A glutamate stands at the edge of this site, a lone negative charge beside a greasy helical surface studded with lysines, and an antibody that settles here must answer both. The target is the small ribosomal subunit protein bS6 from an unclassified Hydrogenobaculum, and the sequence shown may be one domain of it. The binder is an antibody Fv, with a heavy chain (HC) and a light chain (LC).

Target sequence: MSSKHYRAQRMYESVVVFKPTLTEDEYNTKLNEVKDFIAKKGGNIVHEEDWGTKNLAYKISGFGHGRYHFFKIFSTNPQLPNDLDFYYKINEDVIRWLNILSKETNEEKVSQ

Starting binder: VH: QVQLQQSGPGLVKPSGTLSLTCAVSGASISSIKLLSWVRQSPGRGLEWIGGIFNGGSIHYSPSLKSRVTMSVDQPKNQFSLHLTSVTAADTAVYYCARFGPSDSYWGQGTLVTVSS VL: DIQLTQSPSSLSVSVGDRVTITCRASQAISSFVAWYQQKPGKAPKLLLYAANSLGSGVPSRFSGSGSGTDFTLTISSLQPEDFATYYCQHFNYISFFGGGTKVEIK

Modelled complex:
């Protein structure tokens, strides 16, 4: 109970790499599905960047390149990175990802 | 679309080994992130047996882990279930399944009866 | 181990009724919870994923809610095709199903 104050507002950064075989329309559809999942898990996307197609240092699932996307996500849900990690792990359109905690406050900023 | 087709014997003797195979079509098994076996006893609910994650990590139901193994045969595009030391309590419909983040595909089910 | 307890185990209901089925975890779990519909002789069909997201092609009369230990499936107005057995599943590296809820015609 006393630790609830510690779980207030956090900023996460999420990099996701999609398989390069998606058409632009398919890519946008799959990206929107990821955004919807983030929102339903209590994430607020405050910034995103399309990093485009980049070569990979080694092949992943038979691919030598992938389509990178970046999110900055504010959330009070401390399970968000674990949920998103598992979502990416079982998502067959995703070939690589990384989720990290980049900022944490000890005060709740729910209305921000 | 990914399709899952099951094969294996429908009758197993007590103390024997239940063995089932699930053939994947419509995709390479190496592109699928999570493959599982699930069973359903007559008049009972669903019971998860285990799952194989992409990259080969395999996780089993704690209640079955001492008797179960699962494996992938990439050249044949198949994955398999082996359950040892079976009793009548293992009589069930067995399903293979592919679980995605927003959908699932299931085999047709195989009734396996454990009987003398 | 996590245990999922569904209630009720069965319902007798009429077309048009609002149906509520609960799934309670023995300890707090992630909201990566799925709901399935199963008709006799068929494999389960996904209805909801991530606690409250509709699966592909699933009618909007189905909805889900919950977090922590308590999760709910609601059918806002039961249709004849909705008589079936419903299961919840917690989905992680190890997975568990609830015991099922049979929804029958009154």
């Amino acid at each position: 109970m006393s630790s609830k104050h510690y779980r207030a507002q956090r900023m996460y950064e999420s990099v996701v790499v999609f398989k390069p075989t998606l058409t632009e329309d398919e890519y946008n559809t799959k990206l929107n599905e990821v955004k919807d999942f983030i929102a339903k898990k209590g994430g607020n996307i405050v910034h995103e960047e399309d990093w485009g197609t980049k070569n990979l240092a080694y092949k992943i699932s038979g691919f030598g390149h992938g389509r990178y996307h970046f999110f900055k996500i504010f959330s009070t849900n401390p399970q968000l990175p674990n949920d998103l990690d598992f979502y990416y792990k079982i998502n067959e359109d995703v070939i690589r990802w990384l989720n990290i905690l980049s900022k944490e406050t000890n005060e709740e900023k729910v209305s921000q | 679309q990914v399709q899952l087709q099951q094969s294996g014997p429908g009758l197993v003797k007590p103390s024997g080994t239940l063995s089932l195979t699930c053939a994947v079509s419509g995709a390479s098994i190496s592109s699928i992130k999570l493959l599982s076996w699930v069973r359903q006893s007559p008049g009972r609910g669903l019971e998860w047996i285990g799952g194989i994650f992409n990259g080969g990590s395999i996780h089993y139901s704690p209640s079955l882990k001492s008797r179960v193994t699962m494996s992938v045969d990439q050249p044949k595009n198949q994955f398999s279930l082996h359950l040892t030391s079976v009793t009548a309590a293992d009589t069930a419909v067995y399903y293979c399944a592919r679980f995605g983040p927003s959908d699932s595909y299931w085999g047709q089910g195989t009734l396996v009866t454990v009987s003398s | 181990d996590i245990q999922l307890t569904q209630s009720p185990s069965s319902l007798s209901v009429s077309v048009g009724d609002r149906v509520t089925i609960t799934c309670r975890a023995s300890q707090a779990i992630s909201s990566f919870v799925a709901w399935y519909q199963q008709k006799p002789g068929k494999a389960p069909k996904l209805l909801l994923y991530a606690a409250n997201s509709l699966g592909s092609g699933v009618p909007s009369r189905f909805s889900g809610s919950g977090s922590g230990t308590d999760f709910t499936l609601t059918i806002s107005s039961l249709q004849p095709e909705d008589f079936a057995t419903y299961y919840c599943q917690h989905f992680n590296y190890i997975s568990f199903f609830g015991g099922g809820t049979k929804v029958e015609i009154k």

Residues are numbered sequentially along each chain as shown, not by an antibody scheme. All structures here were modelled, and each effect was inferred by comparing how well a structure prediction model rated the interfaces; nothing was measured.

The glutamate is target Glu92. It lies in a loop with Asn91 and Val94, just after the helix that carries Asp83, Phe86, Tyr87, Lys89 and Ile90. A second helix supplies Asp36, Phe37, Lys40 and Lys41. In the starting design, HC Arg98 formed a salt bridge with Glu92, HC Lys33 lay along Ile90 and Glu92, and HC Pro101 sat against Tyr87, Ile90 and Asn91. LC Phe32 covered Phe37, Phe86 and Ile90. This design was the first parent; a candidate replaced it only when predicted to bind better.

It would seem that HC R98I/HC G100A/LC S53D left predicted affinity for the target much lower, and the parent was kept. In the parent, HC Arg98 paired with target Glu92, HC Gly100 grazed Ile90, and LC Ser53 rested on Lys40. The candidate's pose was too uncertain for its new contacts to be read. Isoleucine has no charge to offer Glu92, which may have contributed, but the three mutations cannot be separated.

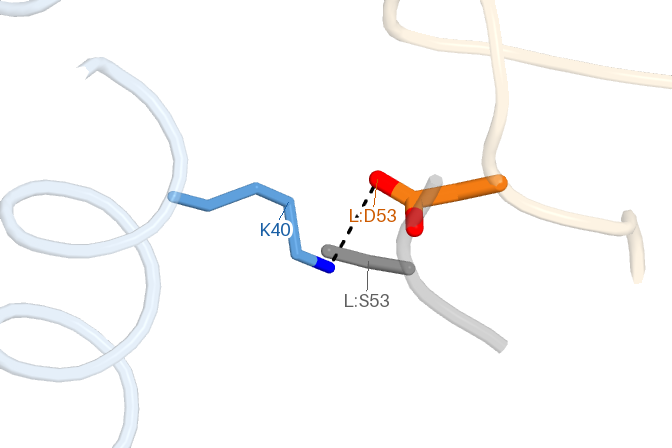
LC S53D beside target Lys40, with the old side chain in gray, the new one in orange and the target residue in blue. In every panel, a dashed line is a polar contact in that particular model; a bond that most other predictions lack is treated as absent in the text.

Probably, HC R98Y/LC S30Y/LC S31W left the binder binding the target much less tightly, by prediction, so the parent stayed. HC Arg98 had held its salt bridge with target Glu92. LC Ser30 had only brushed Asp83, while LC Ser31 lay against Lys41 and hydrogen-bonded to it through its backbone. Again the model settled on no reliable placement. Tyrosine cannot replace arginine's positive charge, a possible part of the loss, though two bulky changes in the light chain came with it.

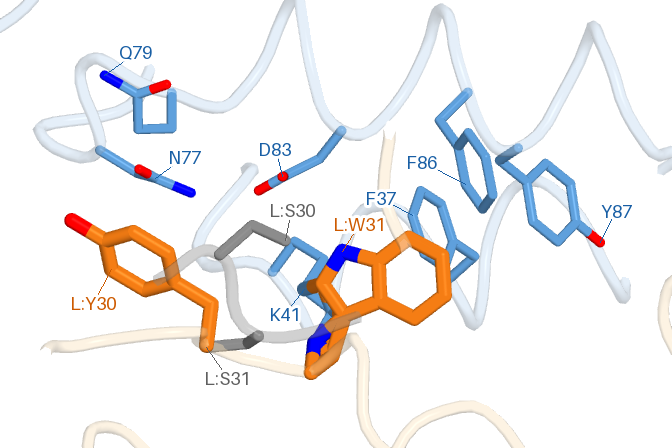
LC S31W and LC S30Y near target Lys41, Asp83, Phe86 and Tyr87.

Carrying LC N52W/LC Y93M, the binder formed a predicted interaction with the target that was much weaker than that of the running best. The parent was retained. LC Asn52 had made slight contact with target Lys40, and LC Tyr93 had lain against Phe86 and Lys89. The new arrangement could not be modelled with confidence. Methionine gives Lys89 neither a negative charge nor a hydroxyl group, which may have mattered; the tryptophan may equally have been at fault.

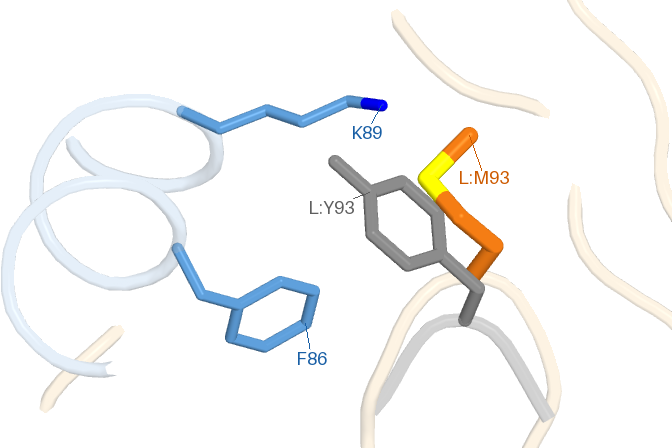
LC Y93M near target Phe86 and Lys89.

It would seem that LC F91L/LC N92G left predicted affinity for the target higher, and this candidate became the new parent. LC Phe91 had packed against target Phe86 and Ile90; Leu91 met them only lightly, and residue 92 grazed Phe86 both before and after. Elsewhere, LC Phe32 gained contact with Asp83 and Tyr87, and HC Lys33 gained packing on Asn91 but lost its side-chain hydrogen bond to the backbone of Val94. HC Phe53 let go of Phe86 and Ile90. With contacts both won and lost, they do not clearly explain the gain, nor show which mutation produced it.

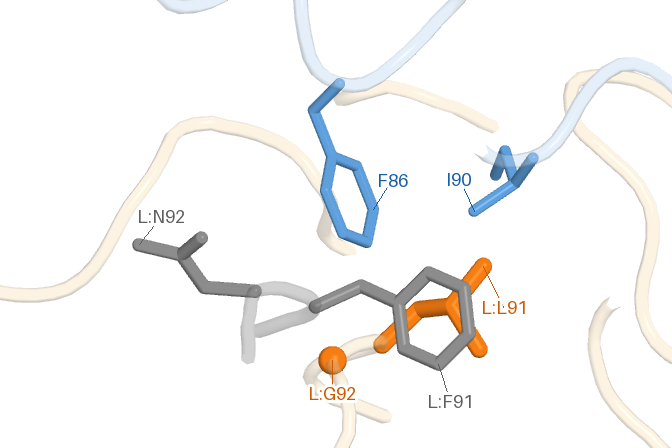
LC F91L and LC N92G near target Phe86 and Ile90.

Probably, HC K33R/HC G56A/LC F32A left the binder binding the target much less tightly, according to the model. The parent was unchanged. HC Arg33 kept lysine's packing on target Ile90, Asn91 and Glu92 and its backbone hydrogen bond to Glu92, and its side chain added hydrogen bonds to the backbones of Lys89, Asn91 and Val94. HC residue 56 had no steady contact in either version. LC Phe32, however, had packed on Phe37, Asp83, Phe86 and Tyr87, and Ala32 reached only Phe86. The loss of that large aromatic side chain is the likelier cause, though this candidate does not isolate it.

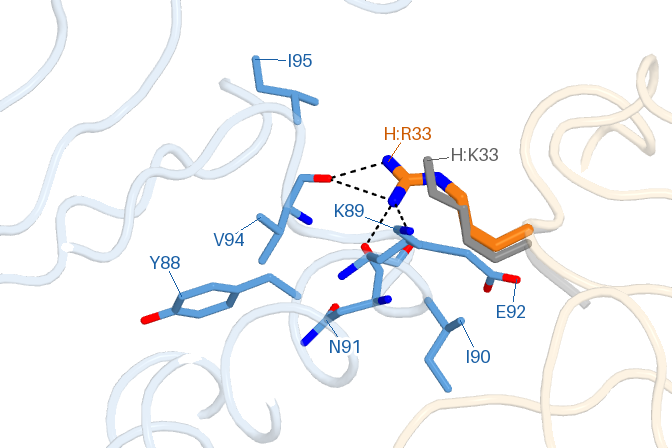
HC K33R among target Lys89, Ile90, Asn91, Glu92 and Val94.

Carrying HC K33W, the binder formed a predicted interaction with the target that was much weaker than that of the running best, and the parent stood. HC Lys33 had packed on target Ile90, Asn91 and Glu92, with a backbone hydrogen bond to Glu92. No dependable pose emerged for Trp33. This was a single mutation, so the loss belongs to it; tryptophan brings bulk and removes a positive charge beside Glu92, either of which could be the reason.

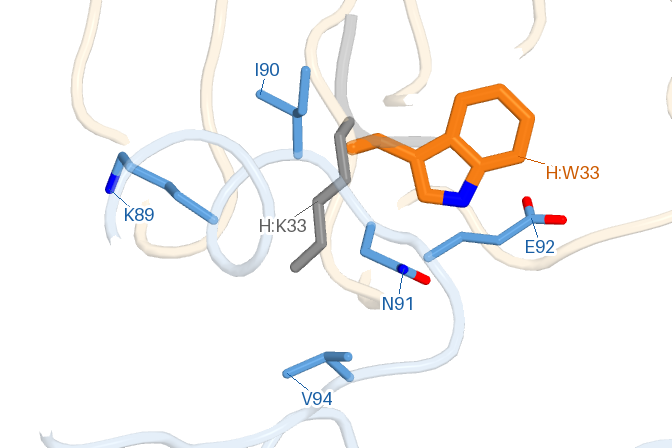
HC K33W near target Lys89, Ile90, Asn91, Glu92 and Val94.

It would seem that HC R98T/LC F32G/LC A50D left predicted affinity for the target lower, and the parent was kept. HC Thr98 lost the salt bridge with target Glu92, and LC Gly32 lost all the packing of Phe32. LC Asp50 did gain salt bridges with Lys40 and Lys41, while its backbone hydrogen bond moved from Lys41 to Lys40. The new charge pairs apparently did not make up for the charge and aromatic surface given away, although the individual shares are unknown.

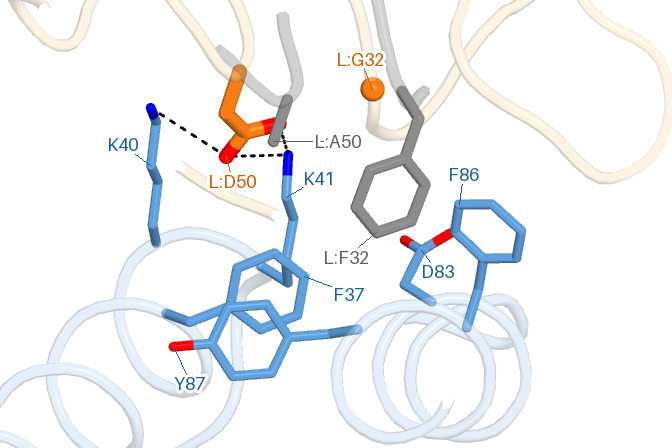
LC A50D and LC F32G near target Phe37, Lys40, Lys41, Phe86 and Tyr87.

Probably, LC L91Y left the binder binding the target about as tightly, in the model's estimate, and the mutation was not carried forward. Leu91 had only skimmed target Phe86 and Ile90, whereas Tyr91 packed on Ile90. LC Asn52 also gained packing on Lys40 and a backbone hydrogen bond to it, and LC Tyr93 gained packing on Phe86. These extra contacts brought no visible benefit, and the contacts themselves do not say why.

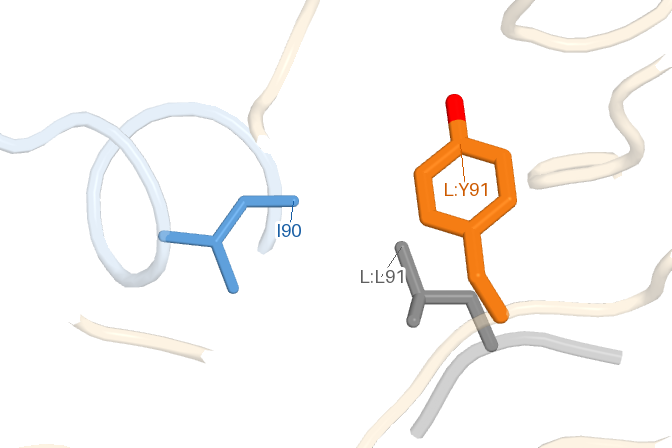
LC L91Y beside target Ile90.

Carrying LC N52R/LC S53A/LC G92N, the binder formed a predicted interaction with the target that was much weaker than that of the running best. The parent remained. LC Asn52 had lightly touched target Lys40 and Lys41; Arg52 touched only Lys40. LC Ala53 packed on Lys40 more firmly than serine had, and residue 92 grazed Phe86 as before. Arginine adds positive charge where the target is already positive, a plausible cost, but one shared among three mutations.

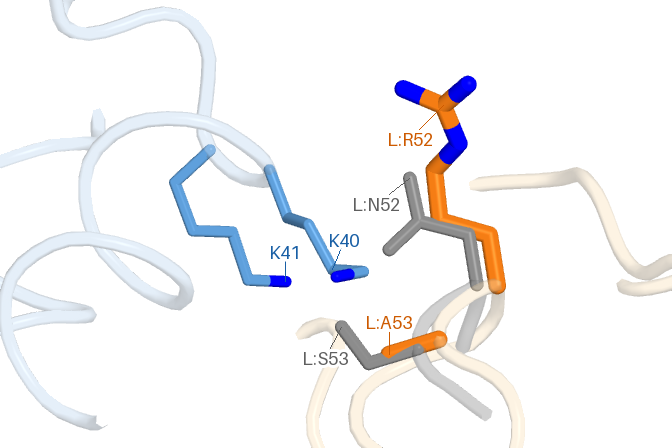
LC N52R and LC S53A near target Lys40 and Lys41.

It would seem that HC P101M left predicted affinity for the target much lower, and the parent was retained. HC Pro101 had packed against target Tyr87, Ile90 and Asn91; Met101 held only Tyr87. As the sole mutation, it accounts for the loss. Methionine is longer than compact proline and may not have fitted the same space.

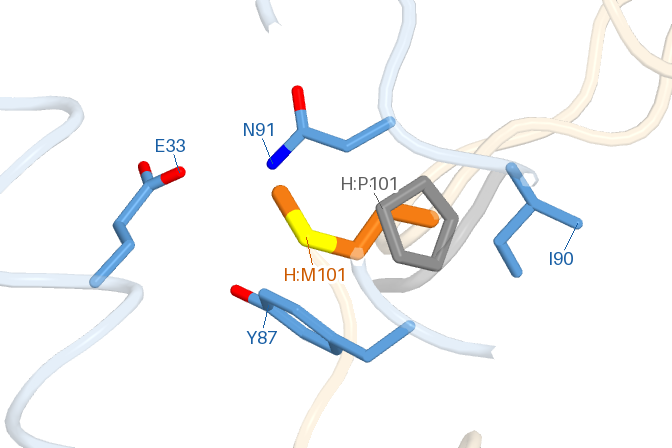
HC P101M near target Glu33, Tyr87, Ile90 and Asn91.

Probably, HC P101F left the binder binding the target much less tightly, again by prediction, and the parent did not change. Phe101 still packed on target Tyr87 and Ile90 and reached Phe37 as well, but gave up Asn91. More aromatic contact was therefore no remedy here. The ring may simply have been too large for the place proline had filled.

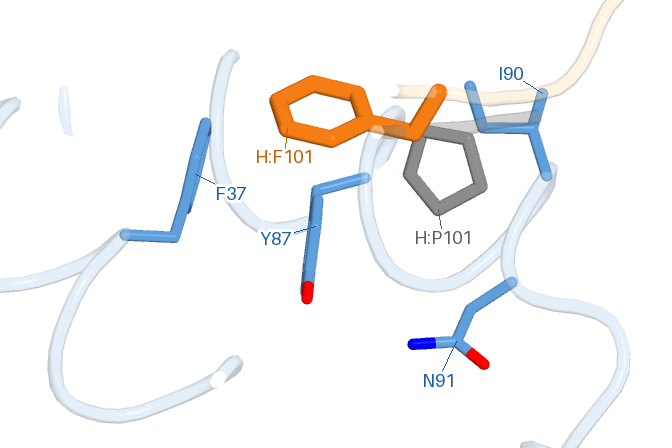
HC P101F near target Phe37, Tyr87, Ile90 and Asn91.

Carrying LC S53R/LC Y93F, the binder formed a predicted interaction with the target that was much weaker than that of the running best, so the parent was kept. LC Ser53 had scarcely met target Lys40; Arg53 found a salt bridge with Asp36 but brought its positive charge close to Lys40. LC Tyr93 had packed on Lys89 and hydrogen-bonded to it, whereas Phe93 packed on Phe86 and Lys89 without the hydrogen bond. Like charges or the missing hydroxyl group may have been to blame, and the pair cannot be untangled.

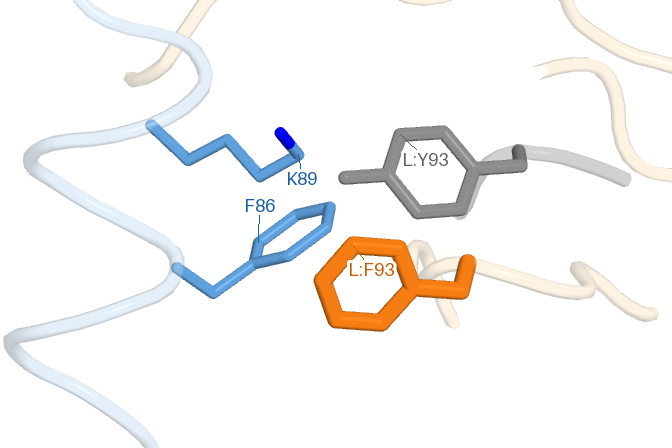
LC Y93F near target Phe86 and Lys89.

It would seem that LC F32V left predicted affinity for the target much lower, and the parent held its place. Phe32 had packed on target Phe37, Asp83, Phe86 and Tyr87; Val32 made only a faint contact with Phe37. HC Phe53 gained packing on Phe86 and Ile90, and LC Ser53 gained a hydrogen bond to Lys40, without rescuing the candidate. Here the mutation stood alone, and valine is probably too small to cover what the phenylalanine ring had covered.

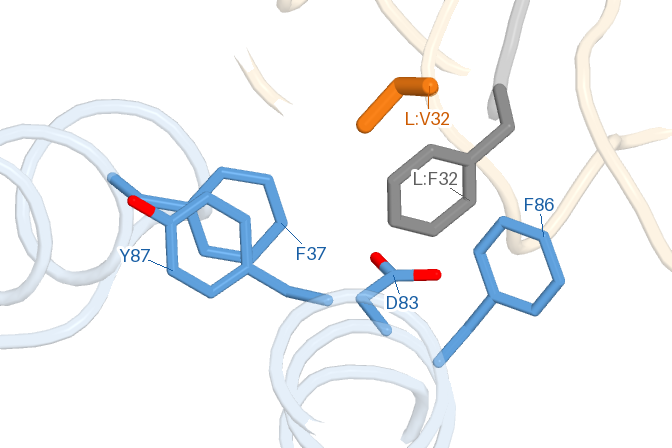
LC F32V near target Phe37, Asp83, Phe86 and Tyr87.

Probably, HC S31E/HC F53I/LC S31A left the binder binding the target about as tightly, as modelled, and the parent was not replaced. HC residue 31 stayed at the margin of target Glu92 in both versions. HC Phe53 had packed on Lys89, while Ile53 had no steady contact. LC Ala31 kept a slight touch on Lys41 but lost the one on Asp83. Either these contacts contributed little in this parent or their effects cancelled.

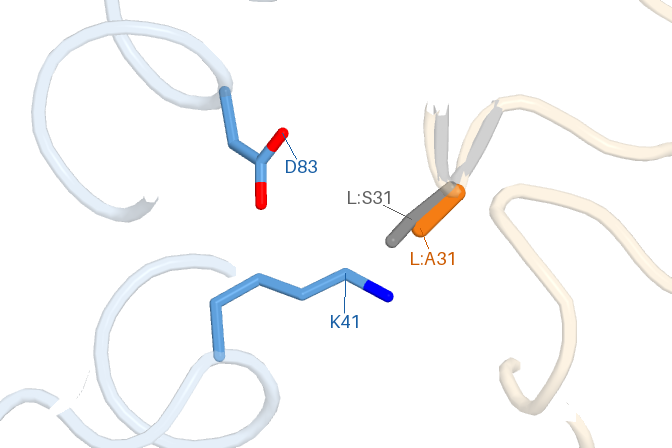
LC S31A near target Lys41 and Asp83.

Carrying HC K33H/HC F53D/HC P101Y, the binder formed a predicted interaction with the target that was much weaker than that of the running best. The parent was kept. The mutations touched three contacts at once: Lys33 on target Ile90, Asn91 and Glu92, Phe53 on Lys89, and Pro101 on Tyr87, Ile90 and Asn91. The replacements had no trustworthy pose. Tyrosine is far larger than proline, which may have hurt, but no single mutation can be held responsible.

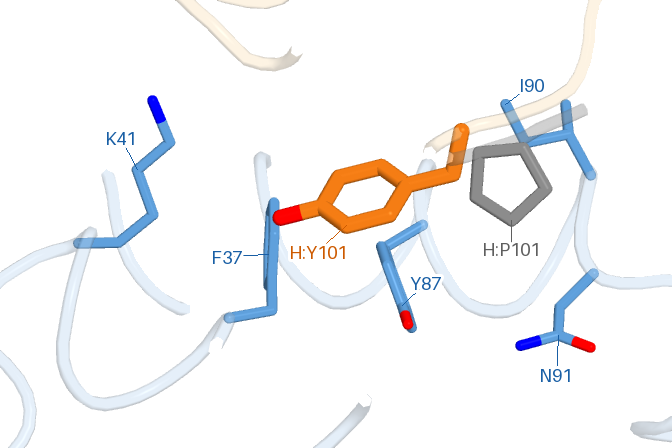
HC P101Y laid onto the earlier design's pose, near target Phe37, Tyr87, Ile90 and Asn91.

It would seem that HC R98K/HC S102R/LC Y93E left predicted affinity for the target about where it was, and the parent remained. HC Lys98 preserved the salt bridge with target Glu92. HC Arg102, where serine had made no steady contact, formed one with Glu33, and LC Glu93 exchanged tyrosine's packing and hydrogen bond for a salt bridge with Lys89. Charge was matched at all three positions, which may be why nothing was lost, yet the added pairs gave no evident advantage.

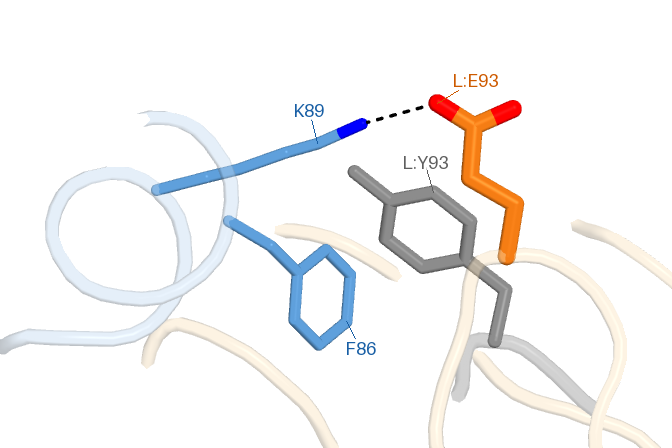
LC Y93E near target Phe86 and Lys89.

Probably, HC F53W left the binder binding the target more tightly, by prediction, and this candidate became the parent. Phe53 had packed on target Lys89 alone; Trp53 packed on Phe86, Lys89 and Ile90. The side chain of HC Lys33 also gained hydrogen bonds to the backbones of Lys89, Asn91 and Val94, while LC Tyr93 lost its hydrogen bond to Lys89. The gain belongs to this one mutation, and tryptophan's larger aromatic surface is the probable reason.

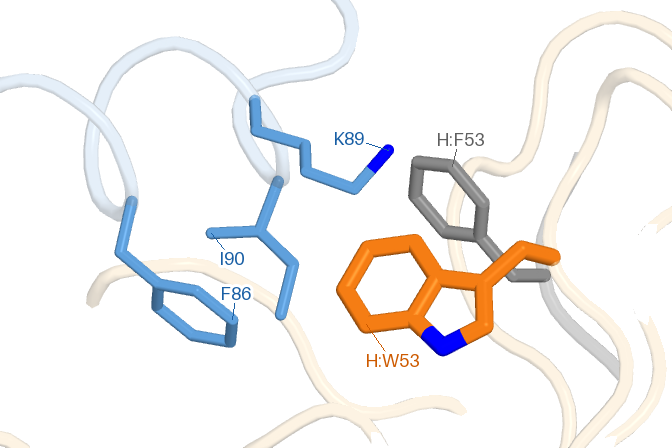
HC F53W near target Phe86, Lys89 and Ile90.

Carrying LC S30H/LC S53F/LC Y93D, the binder formed a predicted interaction with the target that was stronger than that of the running best, and it became the parent in turn. LC Ser30 had barely met target Asp83, whereas His30 packed on Phe86. LC Phe53 packed on Phe37, Lys40 and Lys41, where serine had only grazed Lys40. LC Asp93 replaced tyrosine's packing on Lys89 with a salt bridge. Added aromatic surface and a matched charge may both have helped, but their shares are unknown.

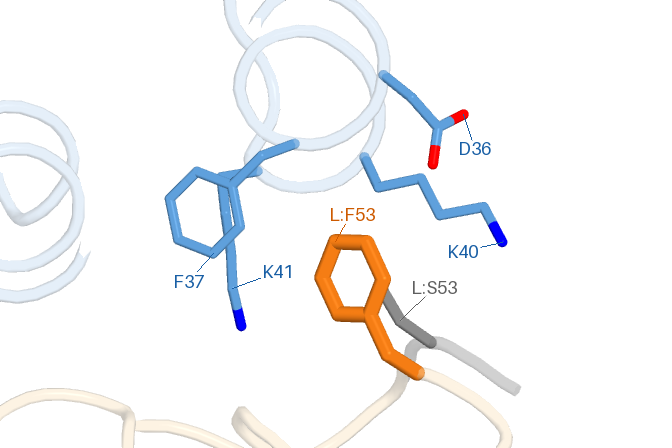
LC S53F near target Asp36, Phe37, Lys40 and Lys41.

That candidate was the best of the series, with a predicted affinity far above that of the starting design.

Final binder: VH: QVQLQQSGPGLVKPSGTLSLTCAVSGASISSIKLLSWVRQSPGRGLEWIGGIWNGGSIHYSPSLKSRVTMSVDQPKNQFSLHLTSVTAADTAVYYCARFGPSDSYWGQGTLVTVSS VL: DIQLTQSPSSLSVSVGDRVTITCRASQAIHSFVAWYQQKPGKAPKLLLYAANFLGSGVPSRFSGSGSGTDFTLTISSLQPEDFATYYCQHLGDISFFGGGTKVEIK

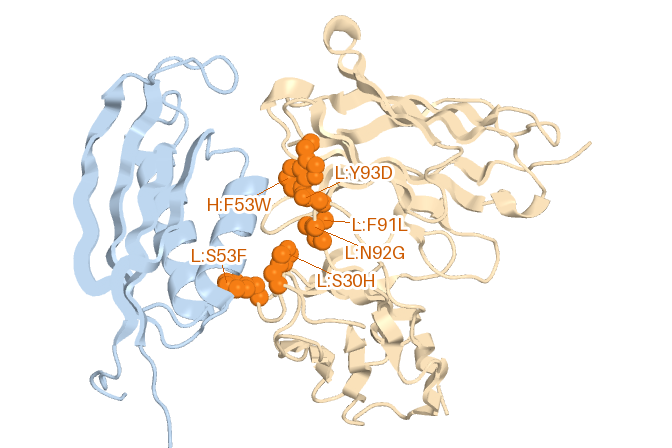
The whole final complex, with the target in pale blue, the binder in pale orange and the side chains that differ from the start as orange spheres.

In the final model, target Glu92 was still paired with HC Arg98. The predictions favor a positive charge at that position: lysine appeared in a candidate that held its own, while isoleucine, tyrosine and threonine appeared only in weaker ones, always with other mutations. HC Lys33 packed beside Glu92 and its side chain hydrogen-bonded to the backbones of Tyr88, Lys89, Asn91 and Val94. Lysine is best kept there; tryptophan failed alone, and arginine and histidine failed in company.

The greasy surface favored shape as much as contact. HC position 101 called for compact proline, since methionine and phenylalanine each cost much on their own. HC position 53 favored tryptophan over Phe86, Lys89 and Ile90. LC position 32 needed phenylalanine against Phe37, Phe86 and Tyr87: valine alone was a large loss, and alanine and glycine appeared only in weaker candidates.

Toward the lysines, the advice is less certain. At LC position 93, an acid facing Lys89 was kept or favored, while methionine and phenylalanine fell in losing groups. LC Phe53, lying on Phe37, Lys40 and Lys41, and LC His30, on Phe86, came with the last gain but were never tested alone. LC Leu91 and Gly92 likewise arrived together. Arginine at LC position 52 or 53, close to Lys40, is best avoided, though both trials of it included other mutations. Overall, the predictions favor a binder that answers Glu92 with positive charge and Lys89 with negative, lays aromatic rings over the helices, and keeps proline where space is tight.